Mutating an antibody Fv against a LytTR-type domain protein

The target, an HTH LytTR-type domain-containing protein from Pseudoalteromonas: MLDEHKEREQPTKIKISHAGKTDFISCEEICFCKGARDYVELVINNRGSVLHHNSLSELESTLPATFLRVHRSYIVNTQFITSLSRSASGTGILHLSTGDEVPVSRRIMPKVRDALG

The starting antibody Fv: VH: EVKLVESGGGLVAPGGSLKLSCAASGFTFSDFPFSWVRQTPEKRLEWVAYISPGGGKTYYPDTVKGRFTISRDNAKNTLYLQMSSLKSEDTAIYYCIRLGVFDAYWGQGTTLTVSS VL: DVLMTQTPLSLPVSLGDQASISCRSSQTLRGSNGNYLLEWYLQKPGQSPKLLIYRVSNRASGVPDRFSGSGSGTDFTLKISRVEAEDLGVYYCFQNNGGRFTFGGGTKLEIK

In silico complex, binder last:
């Protein structure tokens, strides 16, 4: 029996409230997410960033599989990664096609390397 | 409240150089990417340059690549377009554009004329 | 690479008419790691272009609800349900597909 399931493609938009109105952004637009206290900064390809009231942990569980938690304060969209630089200390920097750099914690480096394989 | 004011346009001979400026106010300049777009005498709109918020990434169409350089000074809230090897087809109104996730703001434009 | 073809080039209407402007891209604007940003701009006489519609169908701040955008894939439409005199000008579509930015050739809306 070779019945390959159609994997459910989760709708990949995030609801954002801004200036008294509600908008949606496609997850494909998100280059990476940067956490702070009570919000997450979503960096949008070619458009700057927006604040989203959520946590990185919640986003990690709801974002598409192309997103990877790489640091306690960062989730990256692997579709935007161009290269990984390693430091002598075992940490890393992901270089994105946007020109942005995203830190990778030492503990997570093996997973990041495997995901980029 | 968002204000973008282009300057530096003028008349230049073919092969010449000119630097445009765009002074920005009313927002945190370093949070936004910018573009330059030009409008030809035929009223066509053509994108000519993009720069990321930190300045680490720039993009150009083939028509200007190697001749035009976009840059920004985040301390001075100013965007630049350095143009060299100018051609008659570069004659246009040049607009500075602040790109946003849900908006885009255009300046008033500055005119470049390339003529013998 | 991505050509944006607008039709018609000129659109004479009477006040109160519905107007419809088409924008067709030479390739599908949806990408695997980027977002197509299909926008509509209006340039009124003597002014710089101003954003009307972003992400295909969202009205920019201050844009009347008589303006609506729709479409997907390669075919996009701007509609004005009841044309008013302040709607005169040239309408442009715009796309940003993975860092490639192109405009349509423009559609002049004029009162006949």
């Amino acid at each position: 029996m070779l019945d390959e399931h159609k994997e459910r493609e989760q709708p990949t938009k995030i609801k954002i409230s801004h200036a008294g109105k509600t908008d949606f952004i496609s997850c494909e637009e998100i280059c990476f997410c940067k956490g702070a206290r009570d919000y997450v900064e979503l960096v949008i390809n070619n458009r700057g960033s927006v604040l989203h009231h959520n946590s990185l942990s919640e986003l990690e569980s709801t974002l598409p599989a192309t997103f990877l938690r790489v640091h306690r304060s960062y989730i990256v969209n692997t579709q935007f990664i161009t290269s990984l630089s390693r430091s002598a200390s075992g940490t890393g920097i992901l270089h994105l096609s946007t020109g942005d750099e995203v830190p990778v914690s030492r503990r997570i480096m093996p997973k990041v390397r495997d995901a980029l394989g | 409240e968002v204000k973008l004011v282009e300057s530096g346009g003028g008349l230049v001979a073919p092969g010449g150089s000119l630097k445009l400026s765009c002074a920005a106010s009313g927002f945190t300049f370093s949070d936004f990417p910018f573009s330059w777009v030009r409008q030809t005498p035929e009223k066509r709109l053509e994108w000519v340059a993009y720069i990321s918020p930190g300045g680490g990434k720039t993009y150009y169409p083939d028509t200007v690549k190697g001749r035009f350089t976009i840059s920004r000074d985040n301390a001075k809230n100013t965007l630049y377009l350095q143009m060299s090897s100018l051609k008659s087809e570069d004659t246009a109104i040049y607009y500075c554009i602040r790109l946003g996730v849900f908006d885009a703001y255009w300046g008033q434009g500055t005119t470049l004329t390339v003529s013998s | 690479d991505v050509l944006m073809t607008q039709t018609p080039l000129s659109l004479p209407v009477s006040l109160g008419d519905q107007a419809s402007i088409s924008c067709r891209s030479s390739q599908t604007l949806r990408g695997s790691n980027g977002n197509y940003l299909l926008e509509w701009y209006l340039q009124k006489p003597g002014q710089s272009p101003k954003l009307l519609i972003y992400r295909v169908s969202n009205r920019a701040s201050g844009v009347p609800d008589r303006f609506s955008g729709s479409g997907s894939g390669t075919d996009f439409t701007l509609k004005i349900s009841r044309v008013e005199a302040e709607d005169l000008g040239v309408y442009y579509c715009f796309q940003n597909n993975g860092g490639r930015f192109t405009f349509g050739g423009g559609t002049k809306l004029e009162i006949k």

The site spans target strands carrying Lys21, Asp23 and Ile25, a helix carrying Glu29, the stretch from Ile44 to Val50, and a loop around Thr98. Target Arg47 lies against heavy CDR3 and forms a salt bridge with light Glu39. Numbering is sequential along each chain. All structures and outcomes here are model predictions, so experiments might show something different.

Round 1 makes heavy V101Q, heavy A104W and light N58R, and this variant may well bind far less tightly than the start. Heavy Val101 originally nestles against target Ile25, Ile44, Arg47 and Ser49, while the other two positions make little contact. The variant has no reliable placement, but polar glutamine plausibly suits that partly hydrophobic patch poorly.

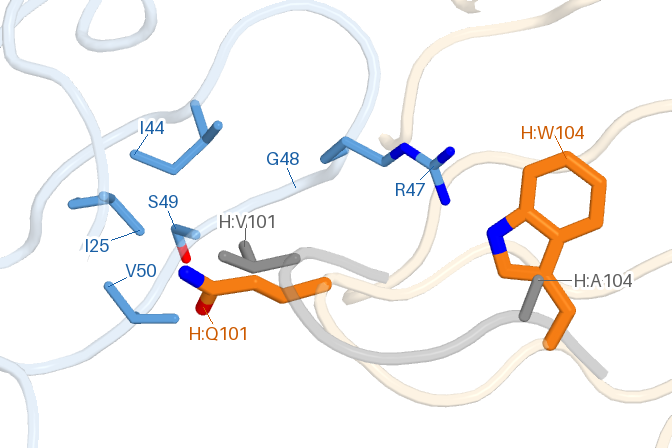
Heavy V101Q and A104W are overlaid on the earlier pose near target Ile25, Ile44 and Arg47, with old side chains gray, new ones orange and target residues blue. Throughout, dashed lines are the polar contacts of just the one model drawn; the description keeps to bonds found in a majority of the models.

Round 2 brings light S32I, L37R and N58A, which appear in the model to impair binding. Light Ser32 and Asn58 only graze the target, whereas light Leu37 rests on target Arg47. The new contacts are uncertain, though an arginine there could repel Arg47.

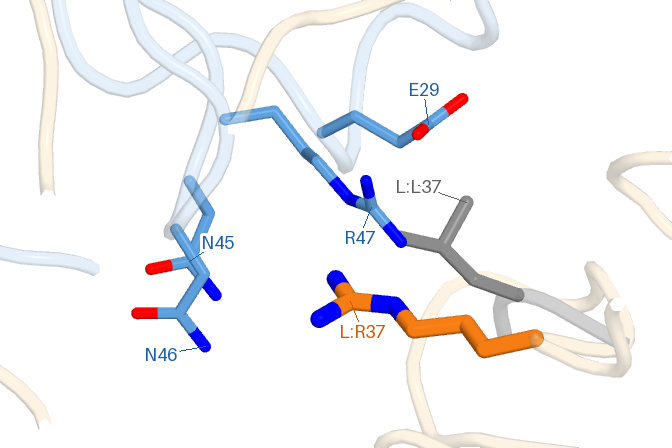
Light L37R is shown with target Glu29, Asn46 and Arg47.

Round 3 compares heavy Y59G, heavy D103N and light R55E with the running best, and the prediction is far worse. Heavy Tyr59 is peripheral and heavy Asp103 bonds to target Arg47 through its backbone, but light Arg55 pairs its charge with target Glu29. Reversing that charge may turn attraction into repulsion, although no dependable pose confirms it.

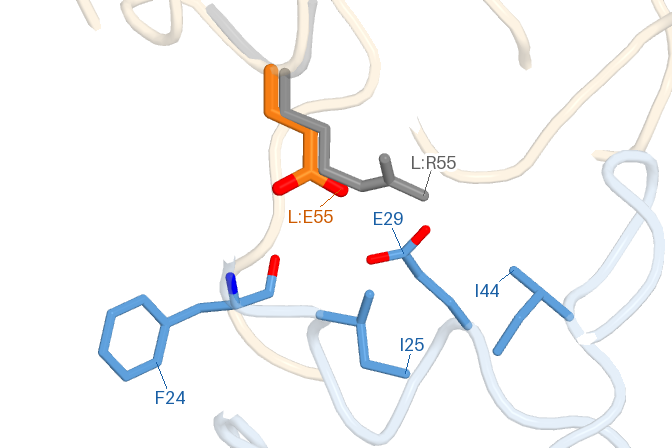
Light R55E is overlaid on the earlier pose near target Ile25 and Glu29.

If heavy P33L, heavy L99Y and light N35D are made, as in round 4, binding is expected to be much poorer. Heavy Pro33 and Leu99 both lie against target Arg47, and light Asn35 hydrogen-bonds to target Glu29. With the pose unresolved, crowding around the arginine and repulsion between acids are both possible causes.

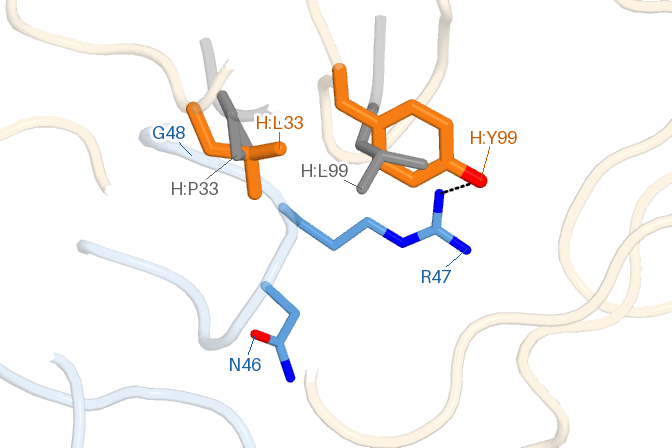
Heavy P33L and L99Y are shown with target Asn46, Arg47 and Gly48.

The round 5 variant, heavy L99F with light F101Y, is predicted to lower affinity sharply. Light Phe101 only brushes target Asn46 beforehand, and the model cannot place the variant securely. Both aromatic replacements for heavy Leu99 fare badly, suggesting limited room beside target Arg47, though neither is tested alone.

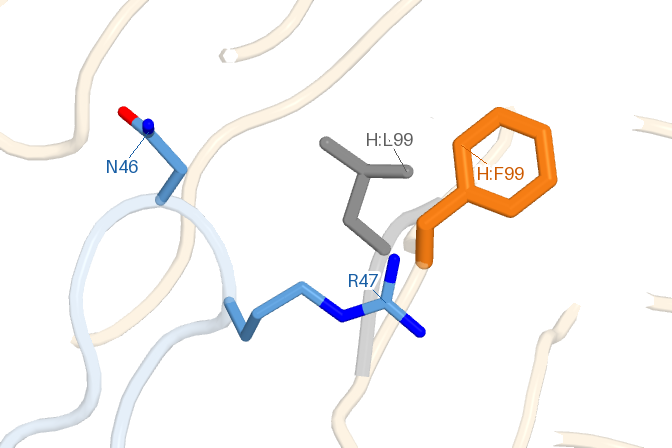
Heavy L99F is shown with target Asn46 and Arg47.

Round 6 pairs heavy D31E with K57P, and this variant may well bind far less tightly than the running best. Heavy Asp31 skims target Gly48 and Ser49, while heavy Lys57 leans on target Thr98. No clear pose emerges, but proline removes that long side chain and could distort the heavy CDR2 backbone.

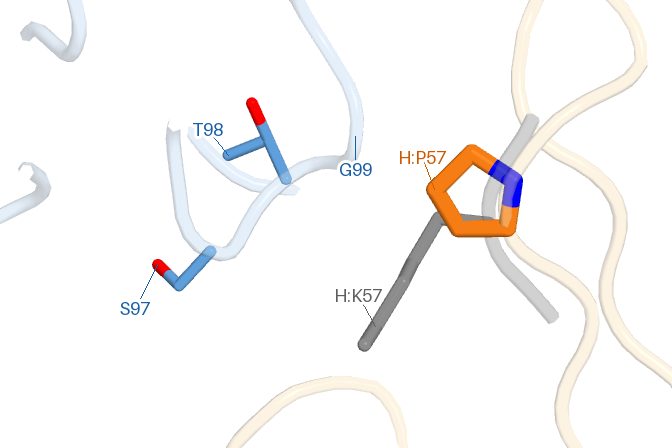
Heavy K57P is shown with target Ser97, Thr98 and Gly99.

Round 7 combines heavy D31E with light S32R and G99Q, which appear in the model to improve binding. The new side chains make only glancing contact: heavy Glu31 with target Gly48, light Arg32 with target Glu28 and Gln79, and light Gln99 with target Asn46. The old ones are similarly marginal, so contacts explain little, though arginine may complement Glu28. Since D31E is tolerated here, K57P is the likelier culprit in round 6. All three mutations enter the running best.

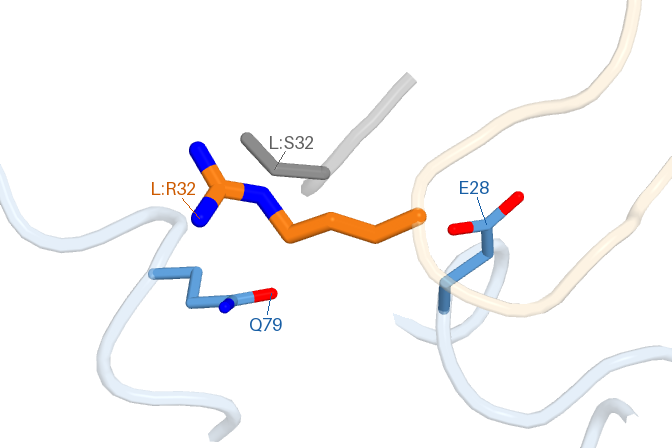
Light S32R is shown with target Glu28 and Gln79.

Round 8 sets light Y54E and G98R against this running best, and predicted binding is far worse. Light Tyr54, in the framework, hydrogen-bonds to target Lys21 and Asp23, and the backbone of light Gly98 bonds to target Asn46. Glutamate might repel Asp23, and arginine might strain a turn that needs glycine, but the variant's geometry is uncertain.

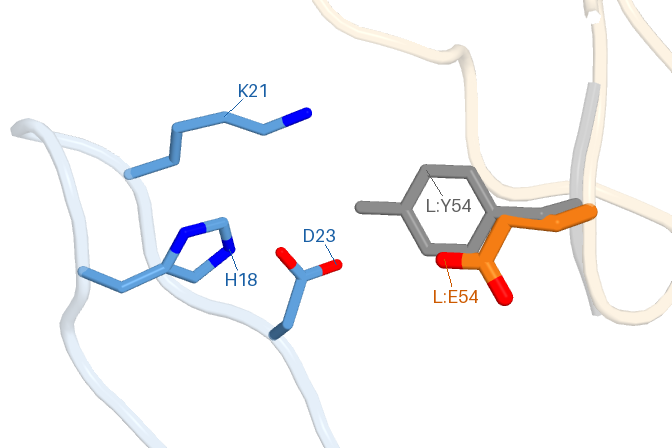
Light Y54E is overlaid on the earlier pose near target His18, Lys21 and Asp23.

With heavy Y59D and V101E in round 9, binding is expected to be much poorer. Heavy Tyr59 only grazes target Asn46 and Ser97, so suspicion falls on losing the closely packed valine. No trustworthy pose results, but burying a charge beside target Ile25 and Ile44 would be costly, echoing round 1.

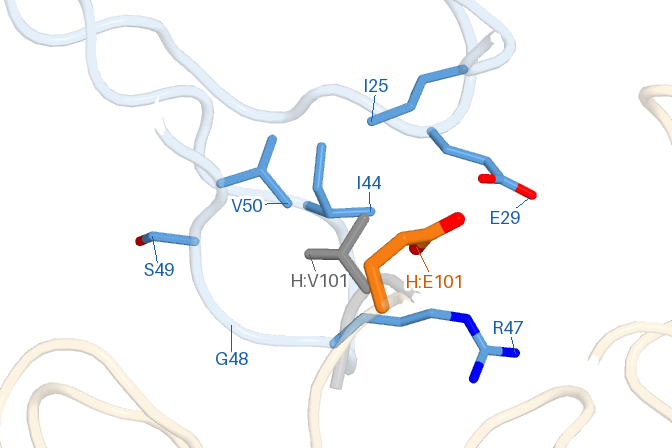
Heavy V101E is shown with target Ile25, Ile44, Arg47 and Ser49.

The round 10 variant, light N96D with G98L, is computed to be strongly affinity-lowering. Both light CDR3 positions previously sit by target Asn46. Now the antibody docks differently, with light Asp96 forming a salt bridge to target Lys21 and light Leu98 resting on target Ala19. Attractive new contacts need not repay the loss of the original arrangement.

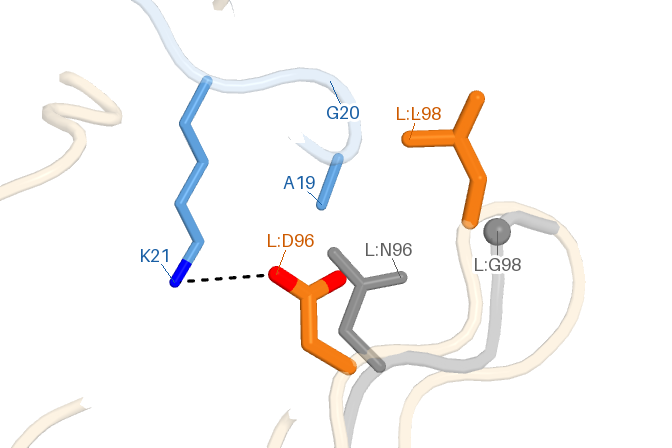
Light G98L and N96D are shown near target Ala19, Gly20 and Lys21, with the old binder overlaid on the new pose.

Round 11 makes heavy E31I and light L37W, and the result may well bind far less tightly than the running best. Heavy Glu31 just reaches target Gly48, and light Leu37 by now skims target Glu29. Such faint contacts do not explain the loss, and the new ones are unresolved, though tryptophan may be too bulky.

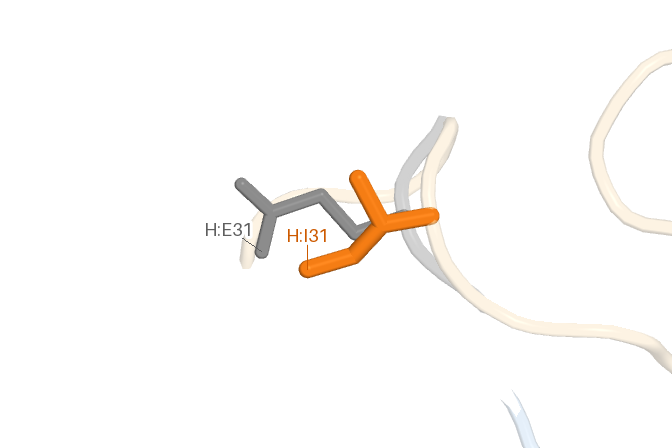
Heavy E31I is overlaid on the earlier pose, with no target residue close enough to draw.

In round 12, heavy Y50F and S52L appear in the model to impair binding severely. Heavy Tyr50 packs against and hydrogen-bonds to target Asn46, and phenylalanine lacks its hydroxyl. Leucine also adds bulk where heavy Ser52 approaches target Thr98. Either could matter, and no settled pose separates them.

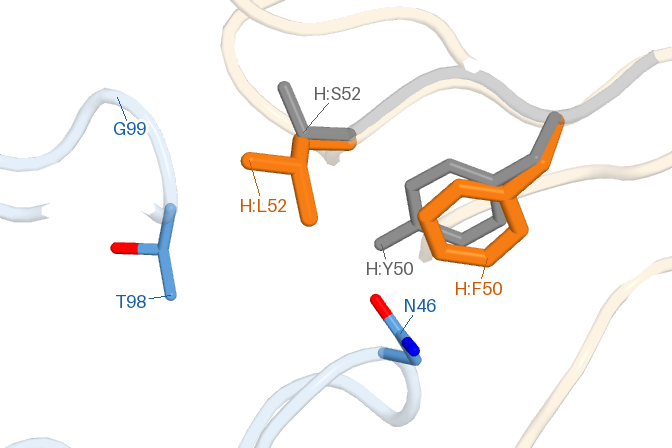
Heavy Y50F and S52L are overlaid on the earlier pose near target Asn46, Thr98 and Gly99.

Round 13 compares heavy G56S and light Y54S with the running best, and predicted binding is better, so both are kept. Heavy Ser56 gains a faint touch on target Thr98 and Gly99, while light Ser54 gives up the tyrosine's contacts. Heavy Val101 trades target Ile25 for Val50, and light Arg55 settles against Ile25. This repacking may contribute. The tyrosine's bonds are evidently dispensable here, so round 8 more likely reflects the added acid or G98R.

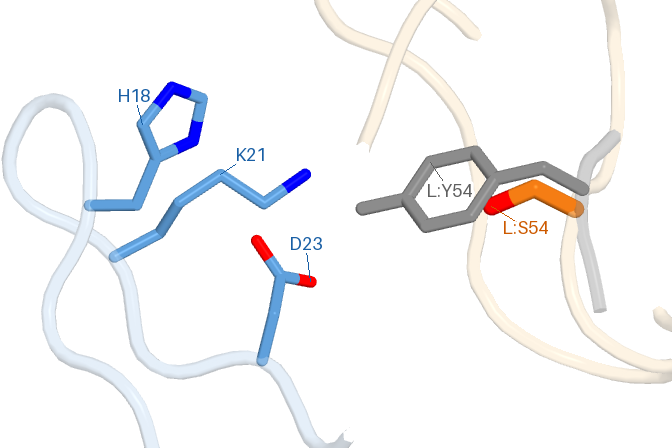
Light Y54S is shown with target His18, Lys21 and Asp23.

If heavy P53T and light Y36N are added, as in round 14, binding is expected to be better, and both join the running best. Neither original residue holds a steady contact. Heavy Thr53 now brushes target Gly48, while light Asn36 still makes no lasting contact, so the gain has no obvious explanation at the interface.

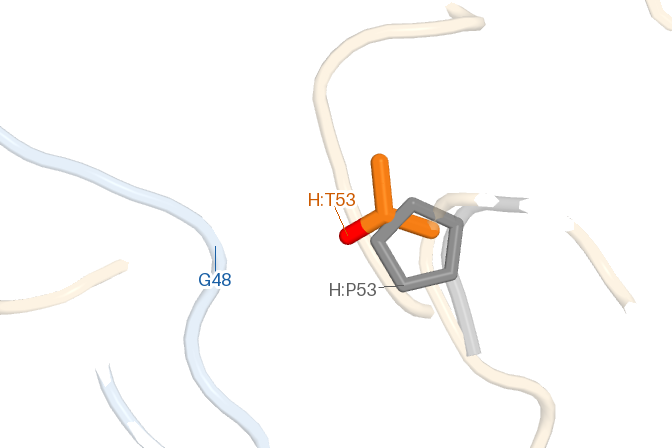
Heavy P53T is shown with target Gly48.

The round 15 variant, heavy S52L with G100A, is predicted to lower affinity greatly. The backbone of heavy Gly100 hydrogen-bonds to target Arg47, and even a methyl group could disturb that fit. However, the pose is uncertain, and S52L, near target Thr98, also features in the round 12 loss.

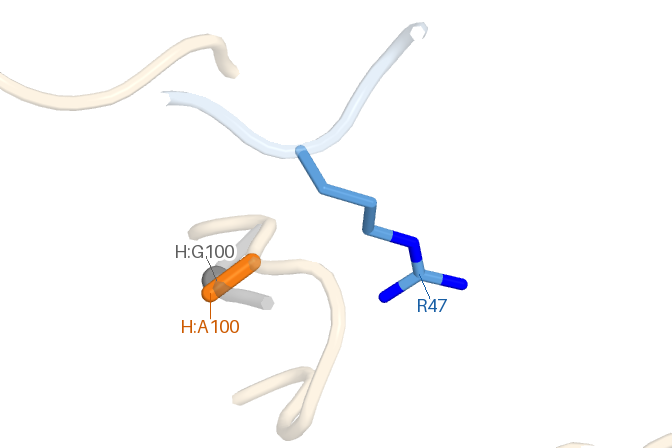
Heavy G100A is overlaid on the earlier pose near target Arg47.

Round 16 makes heavy S56H, heavy D103A and light N96R, and this variant may well bind far less tightly than the running best. Heavy Ser56 borders target Thr98, while heavy Asp103 and light Asn96 both graze target Arg47. Removing an acid and adding a base could make that arginine less welcome, though the model offers no firm placement.

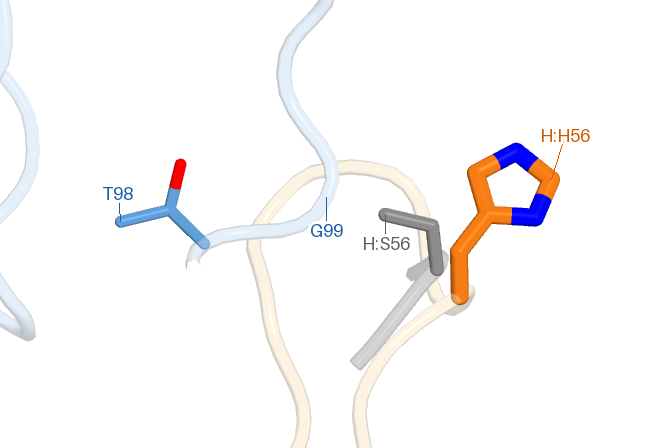
Heavy S56H is overlaid on the earlier pose near target Thr98 and Gly99.

The overall best is the round 14 design, predicted to bind far better than the start, with a confidently modelled interface. It carries heavy D31E, P53T and G56S, and light S32R, Y36N, Y54S and G99Q.

Its sequence: VH: EVKLVESGGGLVAPGGSLKLSCAASGFTFSEFPFSWVRQTPEKRLEWVAYISTGGSKTYYPDTVKGRFTISRDNAKNTLYLQMSSLKSEDTAIYYCIRLGVFDAYWGQGTTLTVSS VL: DVLMTQTPLSLPVSLGDQASISCRSSQTLRGRNGNNLLEWYLQKPGQSPKLLISRVSNRASGVPDRFSGSGSGTDFTLKISRVEAEDLGVYYCFQNNGQRFTFGGGTKLEIK

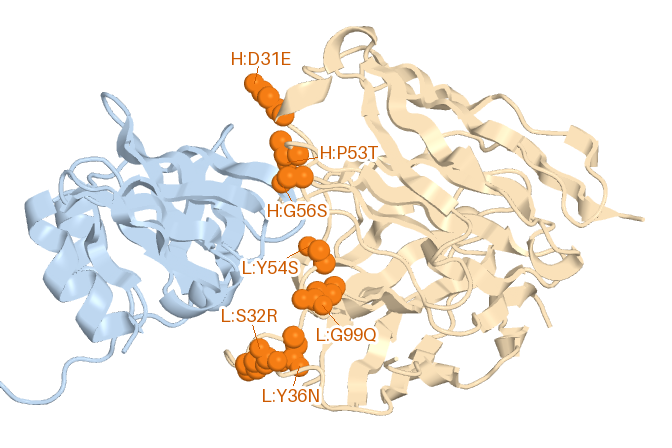
The final complex shows the target in pale blue and the binder in pale orange, with side chains that differ from the start as orange spheres.

The predictions favor a binder built around target Arg47, with compact heavy Pro33 and Leu99 against it, backbone hydrogen bonds from heavy Gly100 and Val101, and an acid at light 39. Hydrophobic heavy Val101 and Phe102 cover the patch around target Ile25. Positive light Arg55 and aliphatic light Leu37 meet target Glu29, and the long side chain of heavy Lys57 lies on target Thr98. Target Asn46 is held by aromatic heavy Tyr50 and light Phe101, along with the backbone of light Gly98.

They disfavor bulk or positive charge beside target Arg47, polar side chains at heavy 101, and acids facing target Asp23 or Glu29. The predicted gains come mostly from the rim of the interface. Because every round changes several residues, each single-position preference remains an inference.